Student: The target is bacterial methylmalonyl-CoA mutase: MGVSAVVAALRGRKAIVTKLGMDAHWRGAIVVANALRDAGMDVVYLGHTVAAELAAVAVQEDPVLVGLSTLSGNHLTECASVMAAFREAGLDDVVVVAGGTIPPADRAKLLALGVDQVFGVGSPLTSIVDEVAALVTSRTGTP

The starting minibinder is: MTMEEMLEKLSPEEREKMLKNVTFARIYPSGMIYIRRNPGRDDEEMFDVMEIIMRLLKEFLASQ

Predicted starting complex, target first:
């Protein structure tokens, strides 16, 4: 086993891992996605996309988790658009996390937009998976 | 670009990697990439698959 009881709650659940706007580095997003798959999740990748398209895919896929891989500079605008599109689409139950080269000063701003957690450069993969699992468990209301 | 169209453009080796690692992939008219992974477990192969898809995206956008 080796998987904590909280992480086991991810098994069989769906995540979307996405890159918004102009591209950055896919390796980090793939590494995180592979860790989520090791925890038993089904992962869909979206790239070269915008908030409205992401929301439409999320309605179709009905994921428990959306991970946003964003570039510094544009992340506040991009995440604001995503959270607005998710509200418009009725995706209130979806856990949204953000990662990438996000300045520490912008963490609080992203959380205020409704992003559930922000992972900076150097965040250990095990910490990312554990925190996501906890958020998903809390959001789905499992007693 | 549909997954069938992608596979037609690929070498036998690239096609094998694609089919092993993704159930479905598409490049939409907007340029959005959608990839549904299947239970492939090799991180290096998925990096290769993503590079293949990024190459196909560049070709697709150039043809618009």
């Amino acid at each position: 086993m080796g998987v904590s009881a909280v992480v086991a709650a991810l098994r069989g659940r769906k995540a979307i891992v996405t890159k918004l706007g102009m591209d950055a580095h896919w390796r980090g997003a793939i590494v995180v996605a592979n860790a989520l798959r090791d925890a038993g999740m089904d992962v869909v990748y979206l790239g070269h996309t915008v908030a409205a398209e992401l929301a439409a895919v999320a309605v179709q896929e009905d994921p428990v988790l959306v991970g946003l891989s964003t570039l510094s500079g544009n992340h506040l605008t991009e995440c604001a658009s995503v959270m607005a599109a998710f509200r418009e689409a009725g995706l209130d139950d979806v856990v949204v996390v953000a990662g990438g080269t996000i300045p520490p000063a912008d963490r609080a701003k992203l959380l205020a937009l409704g992003v559930d957690q922000v992972f900076g450069v150097g965040s250990p993969l095990t910490s990312i998976v554990d925190e996501v699992a906890a958020l998903v468990t809390s959001r789905t209301g499992t007693p | 670009m549909t997954m069938e169209e992608m596979l037609e453009k690929l070498s036998p080796e690239e096609r094998e990697k694609m089919l092993k690692n993704v159930t479905f992939a598409r490049i939409y008219p907007s340029g959005m990439i959608y990839i549904r992974r299947n239970p492939g477990r090799d991180d290096e192969e998925m990096f290769d698959v993503m590079e293949i898809i990024m190459r196909l995206l560049k070709e697709f956008l150039a043809s618009q």

Tutor: The structures and binding effects here, however plausible, are predictions rather than measurements.

Student: Is S to T at position 30, with M to V at position 54, likely to make the binder stickier?

Tutor: No, likely less sticky. T30 keeps the loop's hydrogen bond to target E53, but V54, in helix 3, only grazes target W26, where methionine rests against the ring. Lost reach may be the cost, though neither mutation is isolated.

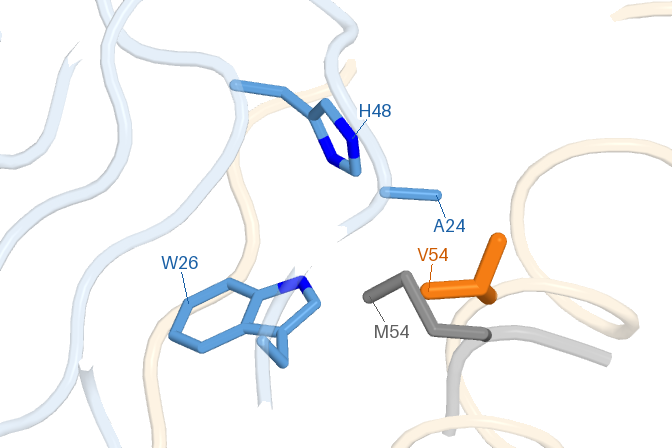
M to V at position 54 near target A24, W26 and H48, with the old side chain gray, the new orange and the target blue. These views use one predicted model apiece and draw its polar contacts as dashes; the discussion ignores those that don't recur across predictions.

Student: Would M to L at position 50, with L to K at position 57, bind better or worse than the parent, our best design so far?

Tutor: Far worse; predicted binding drops sharply. L50 still touches target W26 and I30, and K57 trades packing for a hydrogen bond to target H48. Binder R37 and N38 lose contacts, suggesting a wider disturbance.

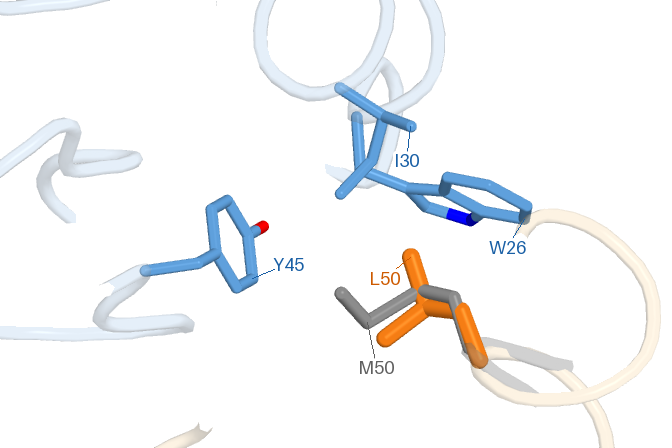
M to L at position 50, with target W26, I30 and Y45.

Student: Tell me what I to V at position 35 does to affinity.

Tutor: It leaves predicted affinity about unchanged, so the parent stays. This strand 2 residue keeps its backbone hydrogen bond and packing with target Y45, so isoleucine's extra carbon seems dispensable.

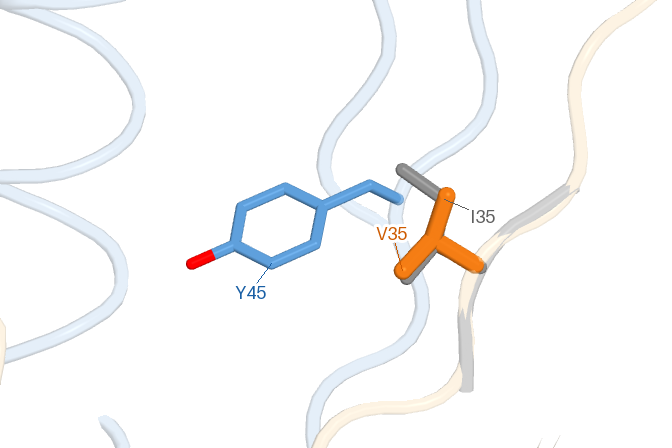
I to V at position 35, beside target Y45.

Student: Characterise the outcome of R to Y at position 36.

Tutor: Impaired binding is predicted. Salt bridges to target D42 and E61 give way to contact with V43 and V44, while binder R37 and N38 lose contacts. The ring may fit this strand poorly.

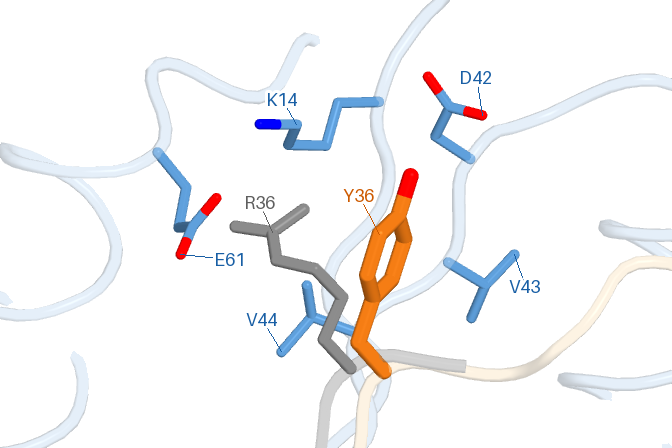
R to Y at position 36, among target K14, D42, V43, V44 and E61.

Student: Is the candidate with R to G at position 36 and F to Y at position 47 a better binder?

Tutor: No, it's predicted to be far poorer. No reliable bound arrangement emerges, so contacts cannot explain it. Glycine might loosen the strand, or tyrosine's hydroxyl might suit target I30 and V31 badly.

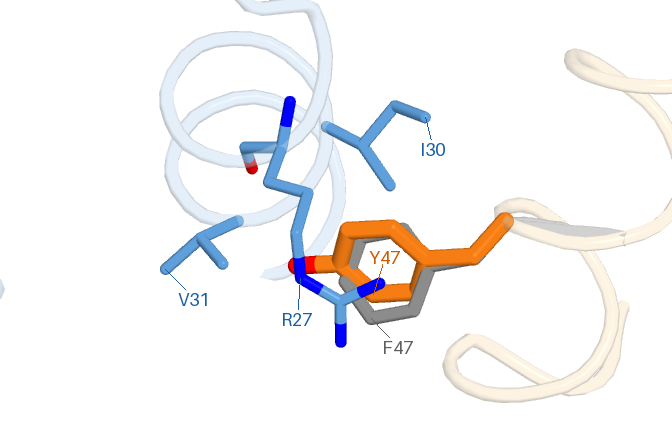
F to Y at position 47, overlaid on the parent's pose by target R27, I30 and V31.

Student: Is E to D at position 44, with L to R at position 57, likely to be stickier?

Tutor: Yes, likely stickier, and it becomes the parent. D44 makes no lasting target contact, and R57 lies against target H48 as leucine does. The benefit may be indirect: amid other shifts, binder F47 and E51 reach target W26, and E51 forms a salt bridge with target R27.

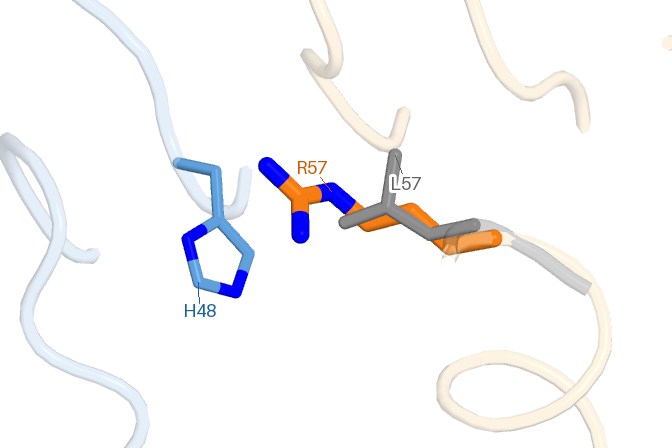
L to R at position 57, beside target H48.

Student: I'm deciding whether to order R to L at position 37. Better or worse?

Tutor: Better; predicted binding improves, and leucine is carried forward. The binder's arginine hydrogen-bonds to target N34 but sits near the target's own R37. Leucine keeps the backbone bond to target V43 and nestles against A33, R37 and V43, plausibly replacing repulsion with nonpolar packing.

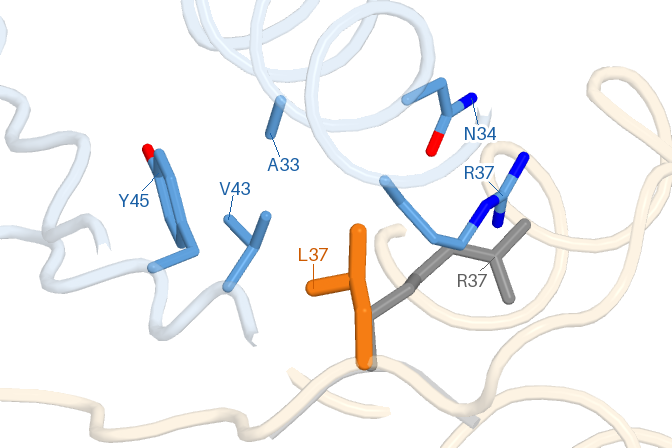
R to L at position 37, among target A33, N34, R37, V43 and Y45.

Student: What do N to G at position 38 and D to L at position 43 do to affinity?

Tutor: They raise predicted affinity, and both join the parent. The old residues hardly reach the target. Now G38's backbone bonds to target R37, L43 covers target V31 and N34, and binder R41 pairs with target D38. Loop freedom and added packing could both help.

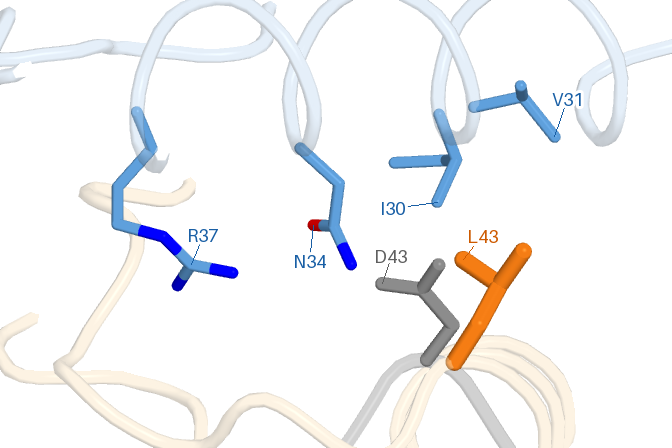
D to L at position 43, near target I30, V31, N34 and R37.

Student: Characterise I to K at position 35 with G to A at position 38.

Tutor: Severely impaired binding is expected. Both positions keep their contacts, with target Y45 and R37 respectively, though binder R41 loses its salt bridge. That explains little; partly burying lysine's charge or restricting the loop might be responsible.

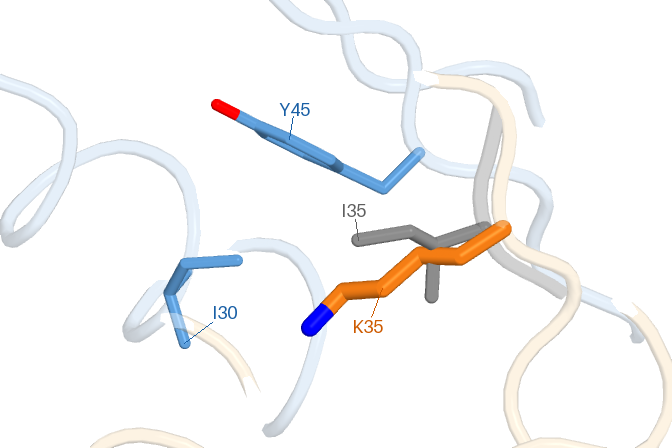
I to K at position 35, near target I30 and Y45.

Student: Is G to S at position 31, with F to R at position 47, better than the parent?

Tutor: No, it's a poorer binder as modelled. Position 31 still just brushes target G47 and H48. R47 keeps target W26 but loses R27, I30 and V31, a largely nonpolar patch whose arginine probably discourages another positive charge.

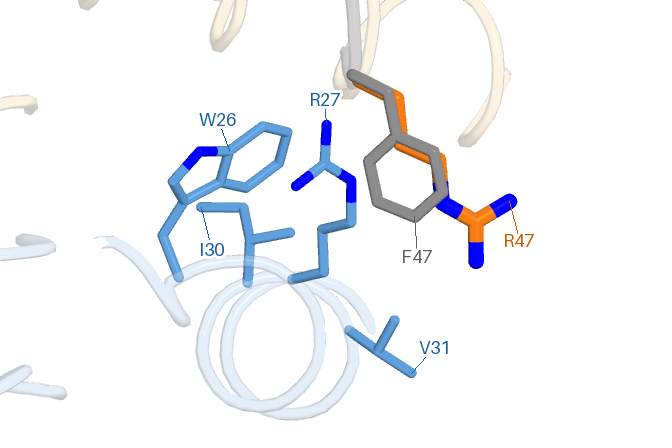
F to R at position 47, facing target W26, R27, I30 and V31.

Student: Are L to I at position 37 and M to L at position 46 likely to add stickiness?

Tutor: No, likely unchanged, so neither is kept. I37 loses target A33 and N34, while L46 holds target I30 and adds N34. Both remain nonpolar, which may be enough.

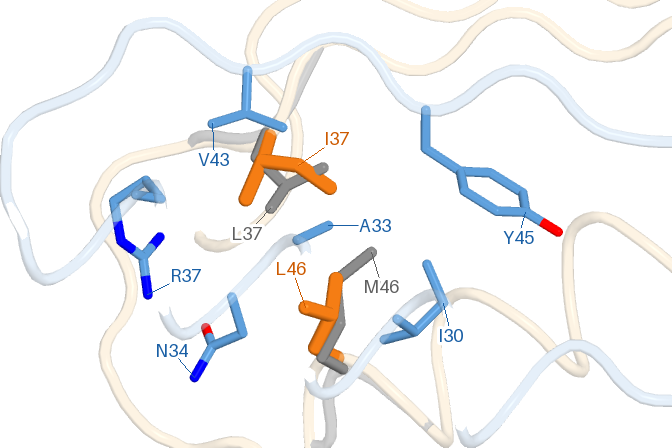
L to I at position 37 and M to L at position 46, with target I30, A33, N34, R37, V43 and Y45.

Student: Would R to K at position 36, with P to K at position 39, bind better or worse?

Tutor: Neither; predicted binding is about the same. K36 still touches target V44 but loses the salt bridges to D42 and E61, along with the nearby like charge of target K14. Those bridges seem dispensable. Position 39 still only skims target R37.

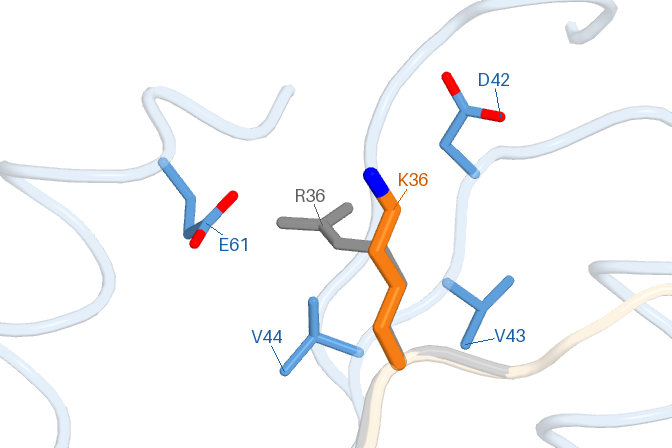
R to K at position 36, near target D42, V43, V44 and E61.

Student: Tell me what M to W at position 50 does to affinity.

Tutor: It lowers predicted affinity. Tryptophan keeps target W26 and Y45 but exchanges I30 for G47, and binder M54 loses target H48. The rigid ring probably fits less well than flexible methionine.

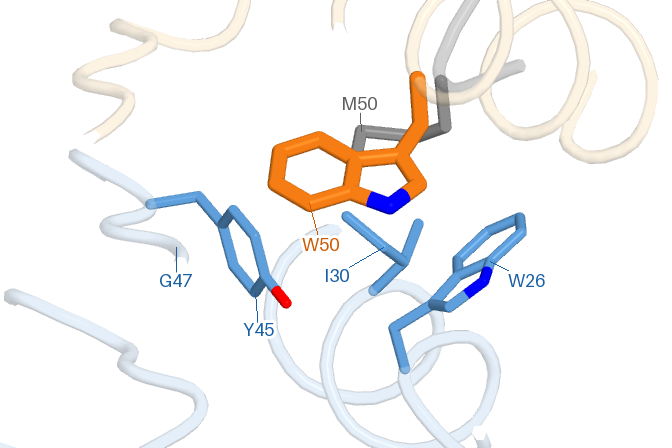
M to W at position 50, among target W26, I30, Y45 and G47.

Student: Characterise F to M at position 47.

Tutor: Essentially unchanged binding is predicted. Methionine loses target V31 but retains W26, R27 and I30, so nonpolar coverage seems to matter more than aromaticity.

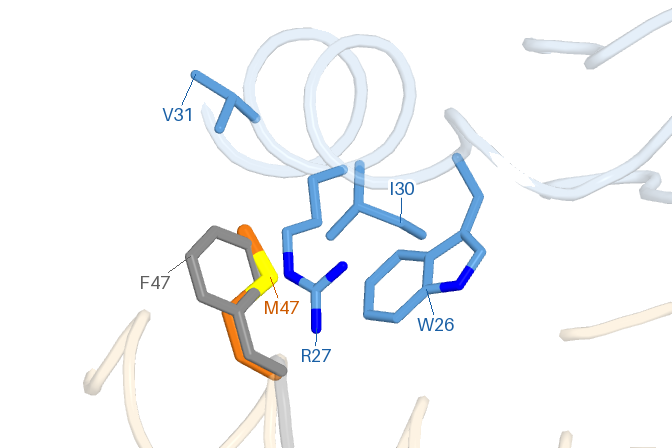
F to M at position 47, facing target W26, R27, I30 and V31.

Student: Is the candidate with P to A at position 39 and R to K at position 41 a better binder?

Tutor: No, it's predicted to be on par. A39 stays at the fringe, and K41 preserves the salt bridge to target D38, although it nears the positive target R37.

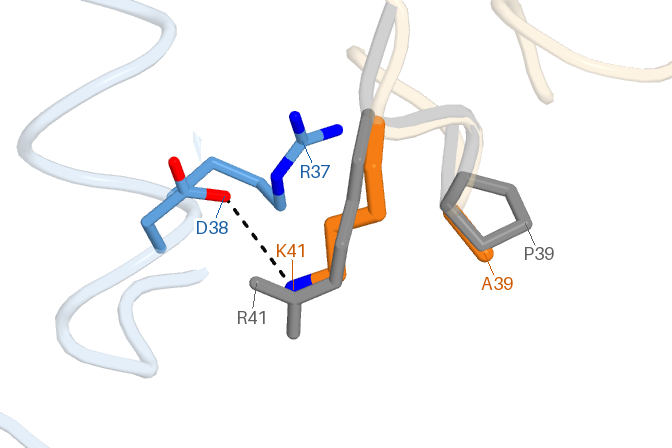
R to K at position 41 and P to A at position 39, by target R37 and D38.

Student: Is Y to L at position 34, with G to Q at position 38, likely to be stickier?

Tutor: No, likely less sticky. L34 retains target V44, L46 and V57 but cannot hydrogen-bond to E61. Q38 keeps its backbone bond to target R37, yet binder G40 loses its own and R41 loses its salt bridge. Either mutation could be responsible.

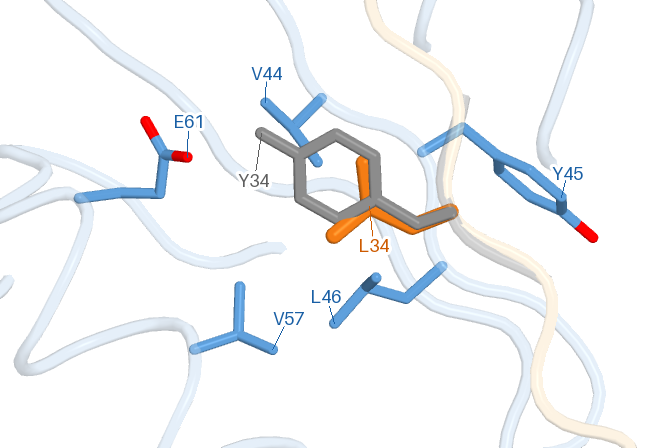
Y to L at position 34, among target V44, Y45, L46, V57 and E61.

Student: I'm considering L to Q at position 37 with M to Q at position 46. Better or worse?

Tutor: Worse; predicted binding drops. Both glutamines hydrogen-bond to target N34, but position 46 leaves target I30, and binder L43 and F47 lose some packing. The new bonds apparently don't repay the lost nonpolar contact.

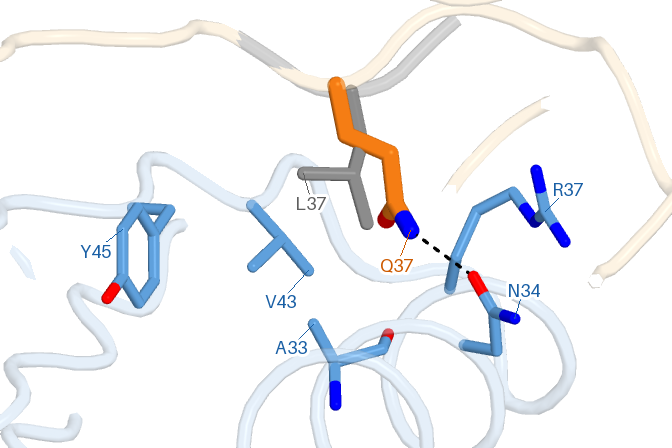
L to Q at position 37, among target A33, N34, R37, V43 and Y45.

Student: What do R to W at position 41 and E to Y at position 51 do to affinity?

Tutor: They're expected to lower it. W41 spreads over target I30, A33, N34 and R37, and Y51 hydrogen-bonds to target R27. However, both salt bridges disappear, as do the backbone bonds from binder G38 and G40, perhaps because the loop shifts.

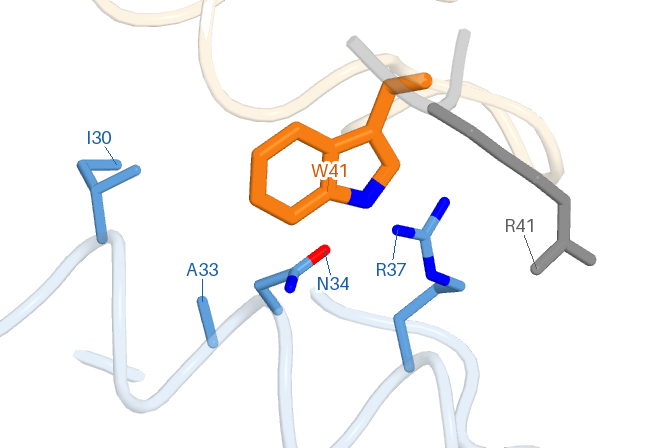
R to W at position 41, with the parent overlaid on the new pose by target I30, A33, N34 and R37.

Student: Characterise R to E at position 41.

Tutor: Predicted binding is about unchanged, so arginine stays. E41 loses the salt bridge to target D38 and scarcely meets target R37, suggesting that bridge contributes little.

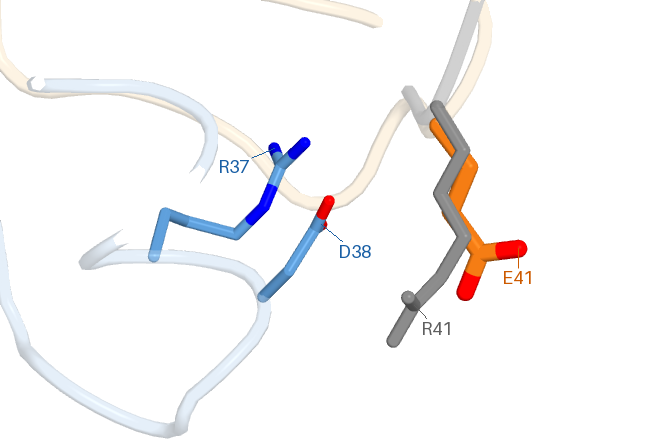
R to E at position 41, near target R37 and D38.

Student: Which candidate is best overall?

Tutor: The one combining R to L at position 37, N to G at position 38, D to L at position 43, E to D at position 44 and L to R at position 57. It is predicted to bind far better than the start: MTMEEMLEKLSPEEREKMLKNVTFARIYPSGMIYIRLGPGRDLDEMFDVMEIIMRLRKEFLASQ

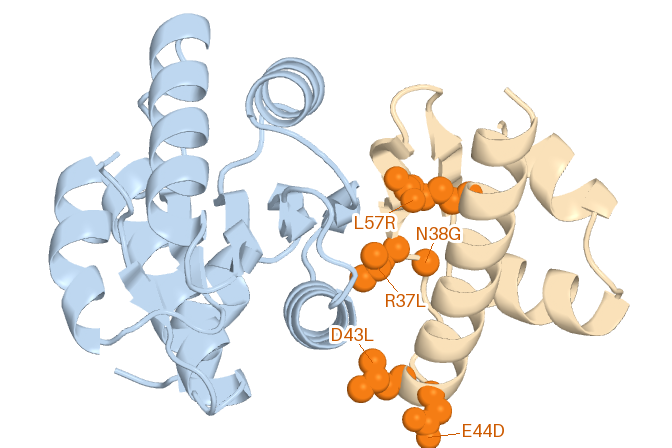
The final complex, with the target pale blue, the binder pale orange and mutated side chains as orange spheres.

Student: What does this target want from a binder?

Tutor: The predictions favor a strand whose positions 33, 35 and 37 pair with the backbone of target G47, Y45 and V43. They favor branched nonpolar residues at 35 and 37, and arginine or lysine at 36. Along the binder's helix, they favor methionine at 50 and phenylalanine or methionine at 47, covering target W26 and I30. Binder Y34, G38, L43, E51, M54 and a nonpolar residue at 46 also look worth keeping, though that evidence comes from paired mutations.

They disfavor arginine at binder position 37 and the bulky rings tried at 36 and 50. Less certainly, they warn against positive charge at 35 or 47, and against trading nonpolar packing for hydrogen bonds.